# Ranking nanobody mutants against ThiS

The target was the sulfur carrier protein ThiS from Planctomycetota.

Target sequence: MKLTLNGDEYSLPDDDWTVADLLEHLGLGGQAVAVEVNKQLVPKRRHDETNLTDGDVVEVVTLVGGG

Starting nanobody, numbered sequentially along the chain: QVQLVETGGGLVQPGGSLRLSCTASGYISGYDNLNWVRQAPGKGLEWLSGIDVGSGETYYVDSVKGRFTISRDNAKNTLYLQMNSLQPDDTAVYFCARMEYLGPGEWYDYWGQGTQVTVSS

This is the structural model for those sequences.
């Protein structure tokens, strides 16, 4: 599938990806991040249940947090 | 569950000032961090500022340092962002975010609905 990630085209090898899977793929698993999919904020508790689809616009930003 | 509500957005002229508020309805721990994040029209998310609730230490992205001030009122459970010297490219929806830290790898975020700030003559 193809996404827009932080303004750039980003390709994933198949179609069964969640936000949590994307973050792990990016090396950001476990980090305090803000995630938005198609202008909708996706809090961490929904990362595992939020499916990505072809053409999704994804924003990922690091927050101050995680003690 | 913590609920966050942003207020104080509006229309302001270039060079003007605006104070945003974010009121939390639940308990905020000394291990939590509070953040301001914005999204300009057609743009991605931009982290602006954060505060460590326990230490009171504040953090800013370079582009707003000196113009924006983050602060907190514990008694009112309210986070503020004082914004001075506003310019048209500060136009965005401004979000308040809480980072609840419970231990290694165990954190949760809570978000408000956002408040619109428009800087235009």

Every structure here was predicted, and every binding outcome was inferred from those models rather than measured.

## M99I and D109M

The first mutant combined M99I and D109M in the nanobody's CDR3 and ranked lower than the start, which remained the working design. M99 had rested against target A32 and L63, while D109 had contacted target P43 and hydrogen-bonded to the backbone of K44. The mutant could not be placed reliably, and the effects of its two changes could not be separated.

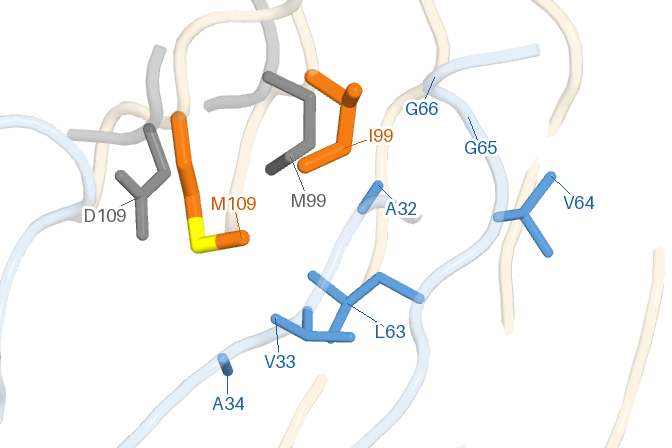
M99I and D109M near target A32 and L63, with old side chains gray, new ones orange and target residues blue. Here and below, any dashes link polar atoms that lie close in one sampled model; the discussion ignores those that don't recur across predictions.

## D109T

D109T alone was far inferior by the score. No dependable binding pose emerged. Threonine is uncharged and branches close to the main chain, so it probably could not reproduce the aspartate's hydrogen bond to the target's K44 backbone.

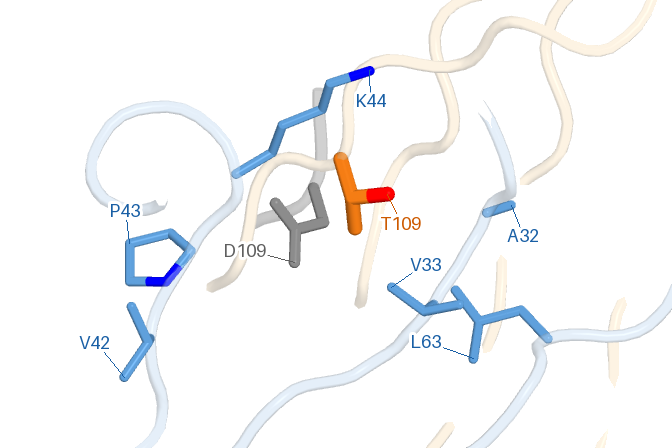
D109T beside target V42, P43 and K44.

## D52R

In CDR2, D52R left the ranking about the same and was not kept. Neither side chain made lasting contact with ThiS, which likely explains why even a charge reversal mattered so little.

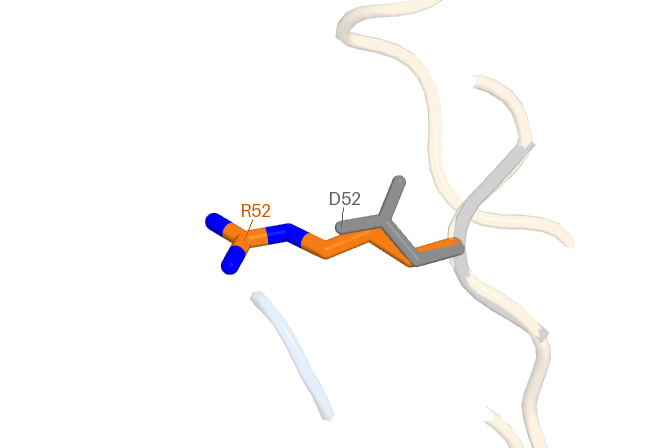
D52R, with no target residue close enough to draw.

## M99G and Y101L

Pairing M99G with Y101L in CDR3 gave a mutant that ranked far lower. M99 had covered target A32 and L63, and Y101 had lain against G66 and G67 in the target's C-terminal tail. Glycine may have left a cavity or loosened the loop, but the mutant's pose was uncertain and neither change was tested alone.

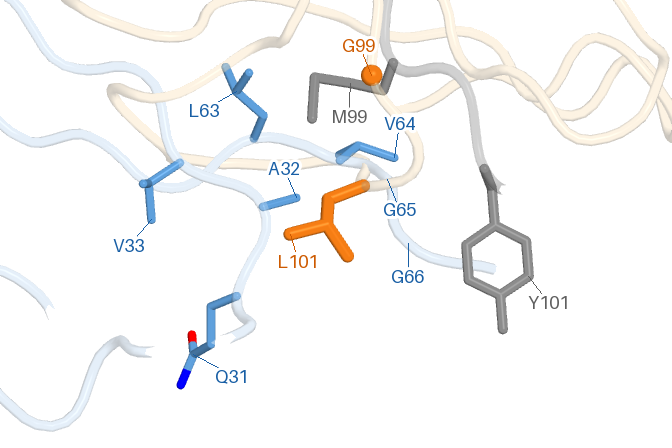
M99G and Y101L laid onto the earlier design's pose, near target A32 and L63 to G66.

## Y101Q

Y101Q scored about level with the working design and was set aside. Glutamine only grazed target G65, giving up the ring's packing on G66 and G67. That packing seemed dispensable in this background.

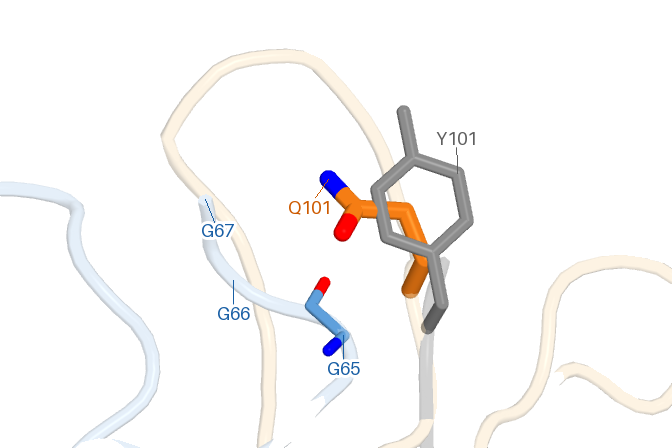
Y101Q alongside target G65, G66 and G67.

## N35F and E106W

Together, N35F in CDR1 and E106W in CDR3 made little difference to the rank, and neither was retained. Position 35 traded a hydrogen bond to the target's V64 backbone for packing on L63, and nanobody N33 lost contact with V64. The new hydrophobic contact may have offset those losses. Either residue at 106 only brushed target K44.

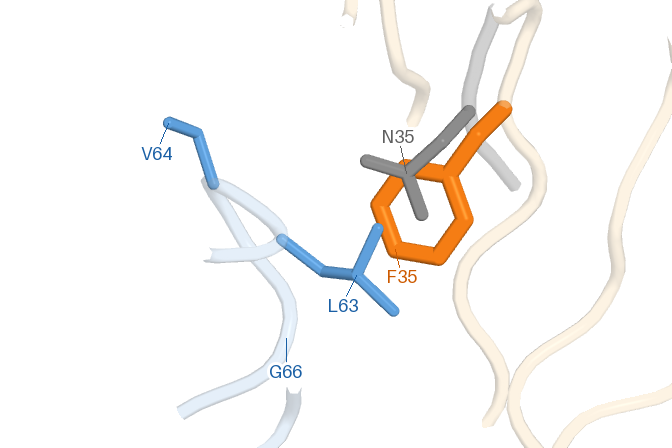
N35F near target L63, V64 and G66.

## D109Q

With D109Q, the mutant fell far below the working design. The prediction settled on no convincing pose. Glutamine can form hydrogen bonds, but it is neutral and longer than aspartate, suggesting that polarity alone was not enough beside the target's K44 backbone.

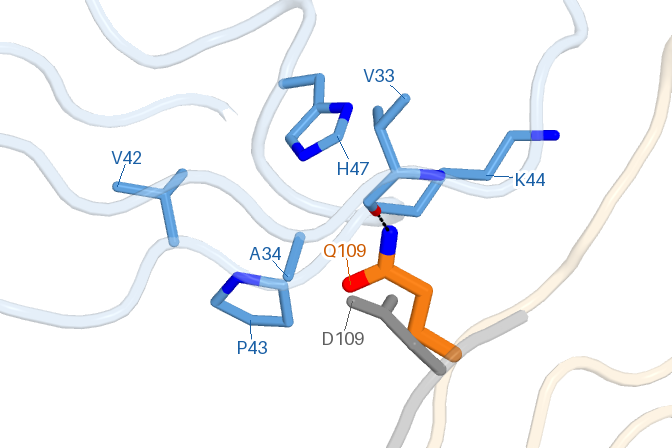
D109Q among target V33, P43, K44 and H47.

## E106N

E106N was neither superior nor inferior by the score, so E106 stayed. Both side chains made only glancing contact with target K44, and the negative charge apparently added little. Elsewhere, nanobody N35 gained a contact with target L63 as M99 lost one.

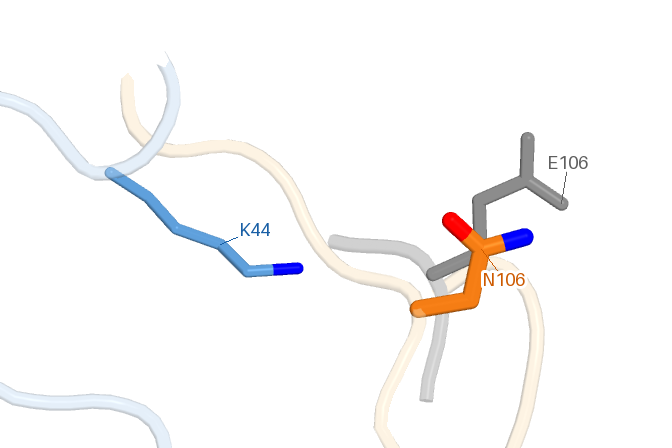
E106N next to target K44.

## Y101F

The Y101F mutant roughly tied with the working design and was not adopted. Its ring met target A32 and G66 instead of G66 and G67. Target V64 lost its packing with nanobody N33 and its hydrogen bond with N35, at no evident net cost.

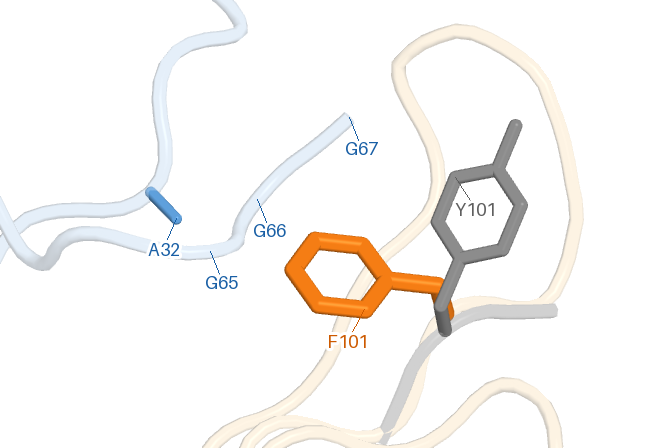
Y101F with target A32 and G65 to G67.

## D109Y

D109Y ranked far lower. No trustworthy pose was found. A bulky, neutral ring was probably a poor fit where the small aspartate had tucked against target P43 and bonded to the K44 backbone.

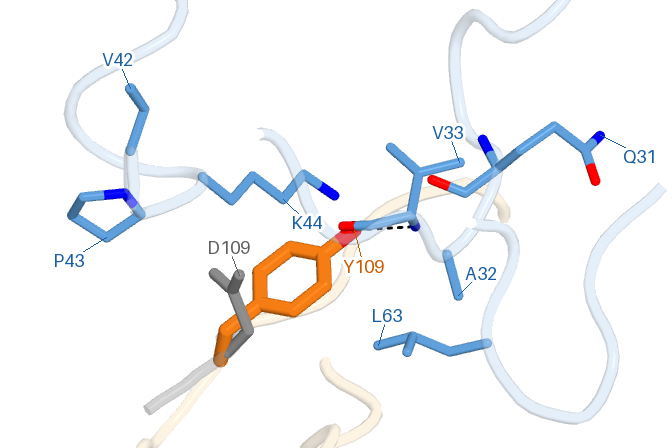
D109Y near target V33, P43 and K44.

## M99V and Y108E

Combining M99V and Y108E in CDR3 produced a mutant that was superior by the score and became the working design. Valine kept methionine's contacts with target A32 and L63. Y108 had skimmed target R45, whereas E108 lightly touched both K44 and R45, whose positive charges plausibly suited an acid.

Nearby, nanobody N35, W107 and D109 gained packing on target L63, H47 and K44, respectively. Either change, or both, could have been responsible for the improvement.

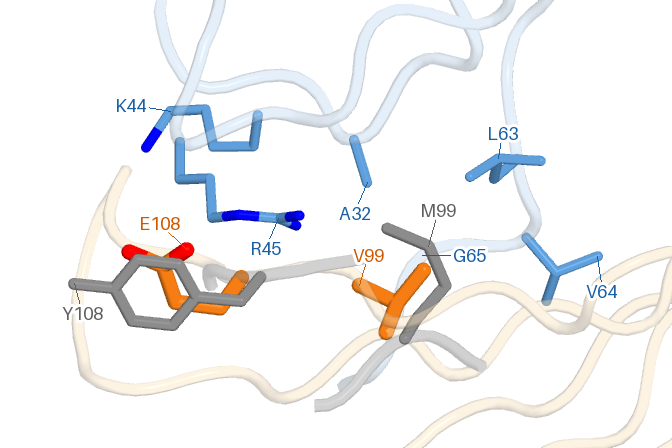
M99V and Y108E with target A32, K44, R45 and L63.

## Y101L and G105V

Adding Y101L and G105V left the rank essentially unchanged, and the pair was dropped. Y101, which in this working design leaned on target A32, gave way to a leucine that scarcely reached G65. Position 105 stayed at the fringe of target G30, apparently with room for valine.

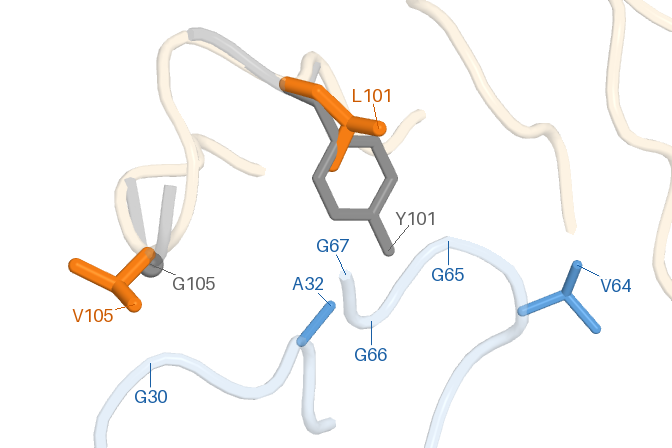
Y101L and G105V near target G30, A32 and G65.

## G50A and W107F

G50A in CDR2 with W107F in CDR3 ranked higher, and both were carried forward. Alanine's methyl group reached target V64, where glycine had made no stable contact, perhaps filling a small gap.

Phenylalanine kept tryptophan's packing on target Q31, A32 and K44 and added G30 and G66. It gave up V33, H47 and the hydrogen bonds with Q31 and K44. Nanobody N33, V99 and Y101 also gained contacts with the target's tail, so the pair may have seated that segment better.

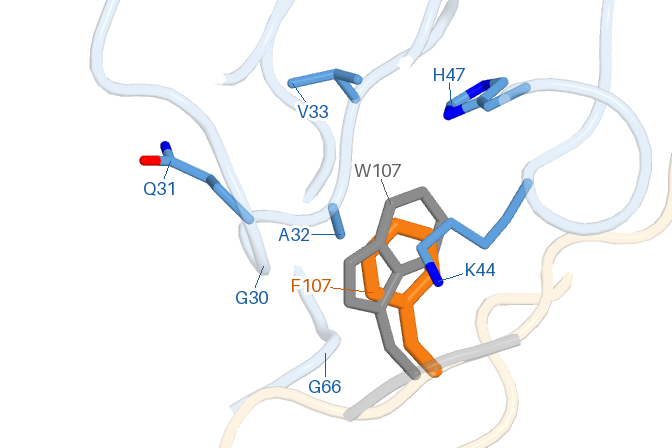
W107F among target G30, Q31, A32, K44 and G66.

## Y101H and E106D

The mutant carrying Y101H and E106D was inferior by the score. Histidine held none of tyrosine's contacts with target G66 and G67, while D106 gained only a marginal touch on K44. The backbone of nanobody D109 also lost a hydrogen bond to target R45. Either loss could have contributed.

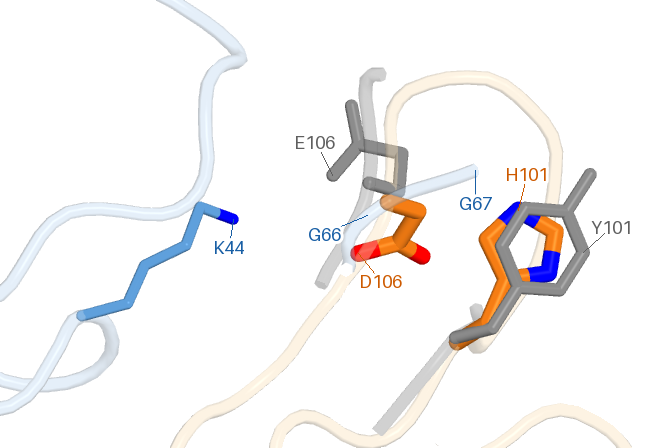
Y101H and E106D with target K44, G66 and G67.

## A50G and G103R

Reverting position 50 with A50G, alongside G103R in CDR3, lowered the rank. The contact with target V64 vanished, and nanobody V99, Y101 and F107 each lost a tail contact. Position 103 engaged ThiS in neither form, making the missing methyl the likelier cause, although an effect of arginine on the loop could not be excluded.

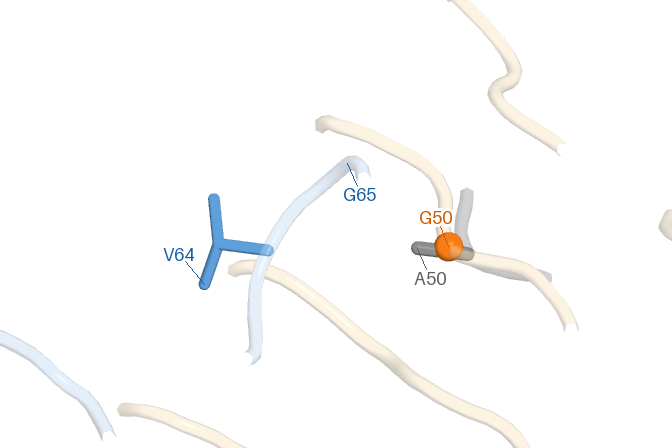
A50G beside target V64 and G65.

## N35G

N35G ranked below the working design. Asparagine had touched target L63 and hydrogen-bonded to the V64 backbone, and glycine did neither. Nanobody A50, V99 and F107 lost tail contacts too. Since phenylalanine had been tolerated in an earlier pair, filling this space may have mattered more than the hydrogen bond itself.

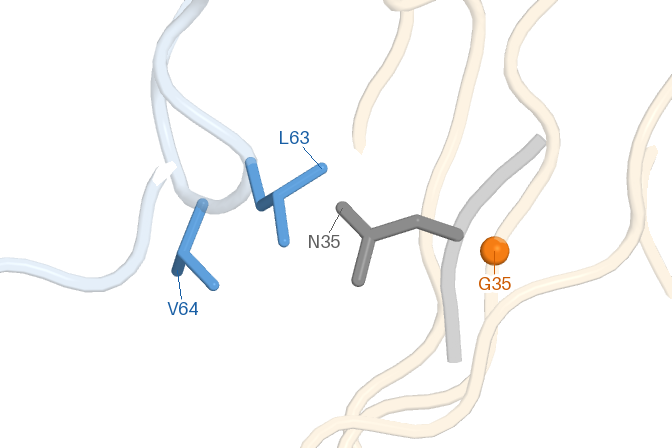
N35G beside target L63 and V64.

## Y59H and D109N

Y59H in CDR2 plus D109N proved far inferior by the score. Histidine barely reached target V64, against which tyrosine had packed. N109 bonded to the backbone of target V33 instead of K44 and left P43, while nanobody E108 lost its salt bridge with target R45.

Asparagine has nearly the shape of aspartate without the charge. Together with the other changes at 109, this suggested a need for the carboxylate, though Y59H may have shared the blame.

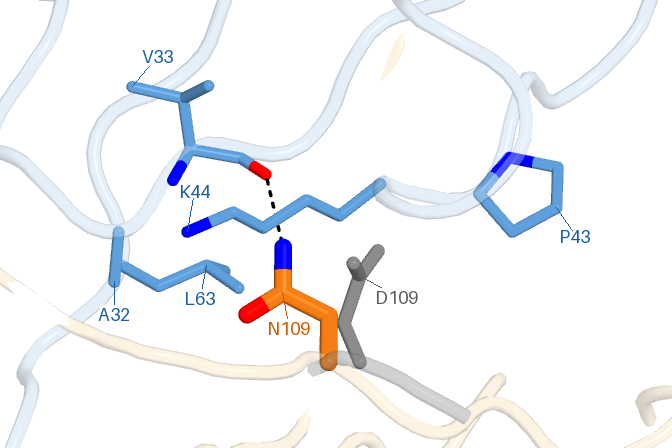
D109N near target V33, P43 and K44.

## N33T

The CDR1 change N33T ranked far higher and entered the working design. Threonine preserved the packing on target V64 and G65 and added a hydrogen bond to the V64 backbone, while nanobody Y31 gained packing on target G67.

Threonine's short reach probably placed its hydroxyl well against the tail's main chain. This appeared to outweigh the loss of tail contacts by nanobody V99 and F107, and of the bond from D109's backbone to target R45.

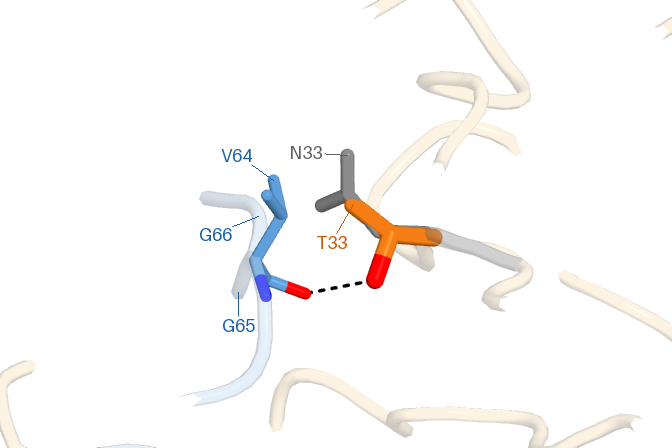
N33T alongside target V64, G65 and G66.

## Y101H

On its own, Y101H was inferior by the score, so tyrosine remained. Histidine merely brushed target G65 and G66 instead of lying against G66 and G67, and nanobody Y31 lost its main-chain hydrogen bond with G67. Glutamine had surrendered similar packing earlier without penalty, so the cost may have been specific to histidine or to the later designs.

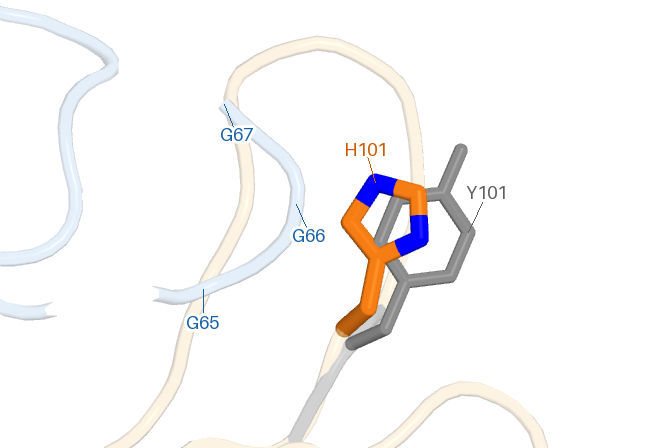
Y101H near target G65, G66 and G67.

## The final design

The best design overall carried N33T, G50A, M99V, W107F and Y108E, and it ranked far higher than the start.

Final sequence: QVQLVETGGGLVQPGGSLRLSCTASGYISGYDTLNWVRQAPGKGLEWLSAIDVGSGETYYVDSVKGRFTISRDNAKNTLYLQMNSLQPDDTAVYFCARVEYLGPGEFEDYWGQGTQVTVSS

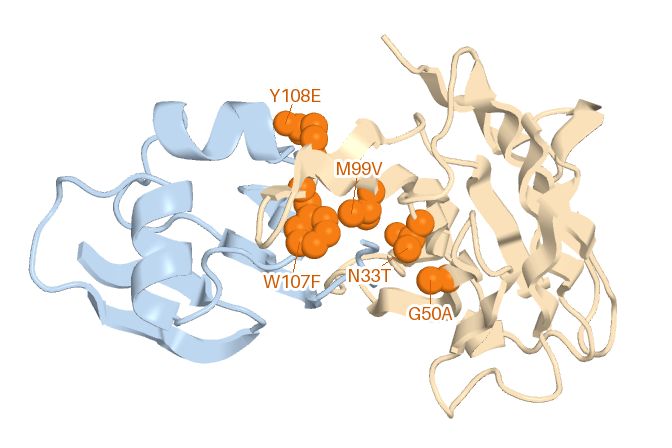
The final complex, with ThiS pale blue, the nanobody pale orange and side chains that differ from the start as orange spheres.

## What the predictions favored against ThiS

Along the target's tail, L63 to G67, the predictions favored backbone hydrogen bonds surrounded by close packing. Nanobody T33, the only change shown to help by itself, joined N35 in bonding to target V64, while Y31 paired with G67. The nanobody's W47, A50 and Y59 enclosed V64, a compact hydrophobic V99 met L63, and Y101 covered the terminal glycines.

At the target's P43 to R45 segment, acidic side chains were preferred: aspartate at 109 for the K44 backbone and, less certainly, glutamate at 108 for a salt bridge with R45. An aromatic F107 covered the target's G30 to A32 loop.

The framework, which was never varied, supplied the rest of the modelled interface. Its polar Q39 hydrogen-bonded to target E36, and its hydrophobic L45, F95 and W111 covered the surface around target A34 and L41.

Changes at nanobody positions 52, 105 and 106 offered no evident gain. For predicted binding, the things to avoid were glycine at 35 and probably at 50 and 99, histidine at 101 and, above all, replacing D109.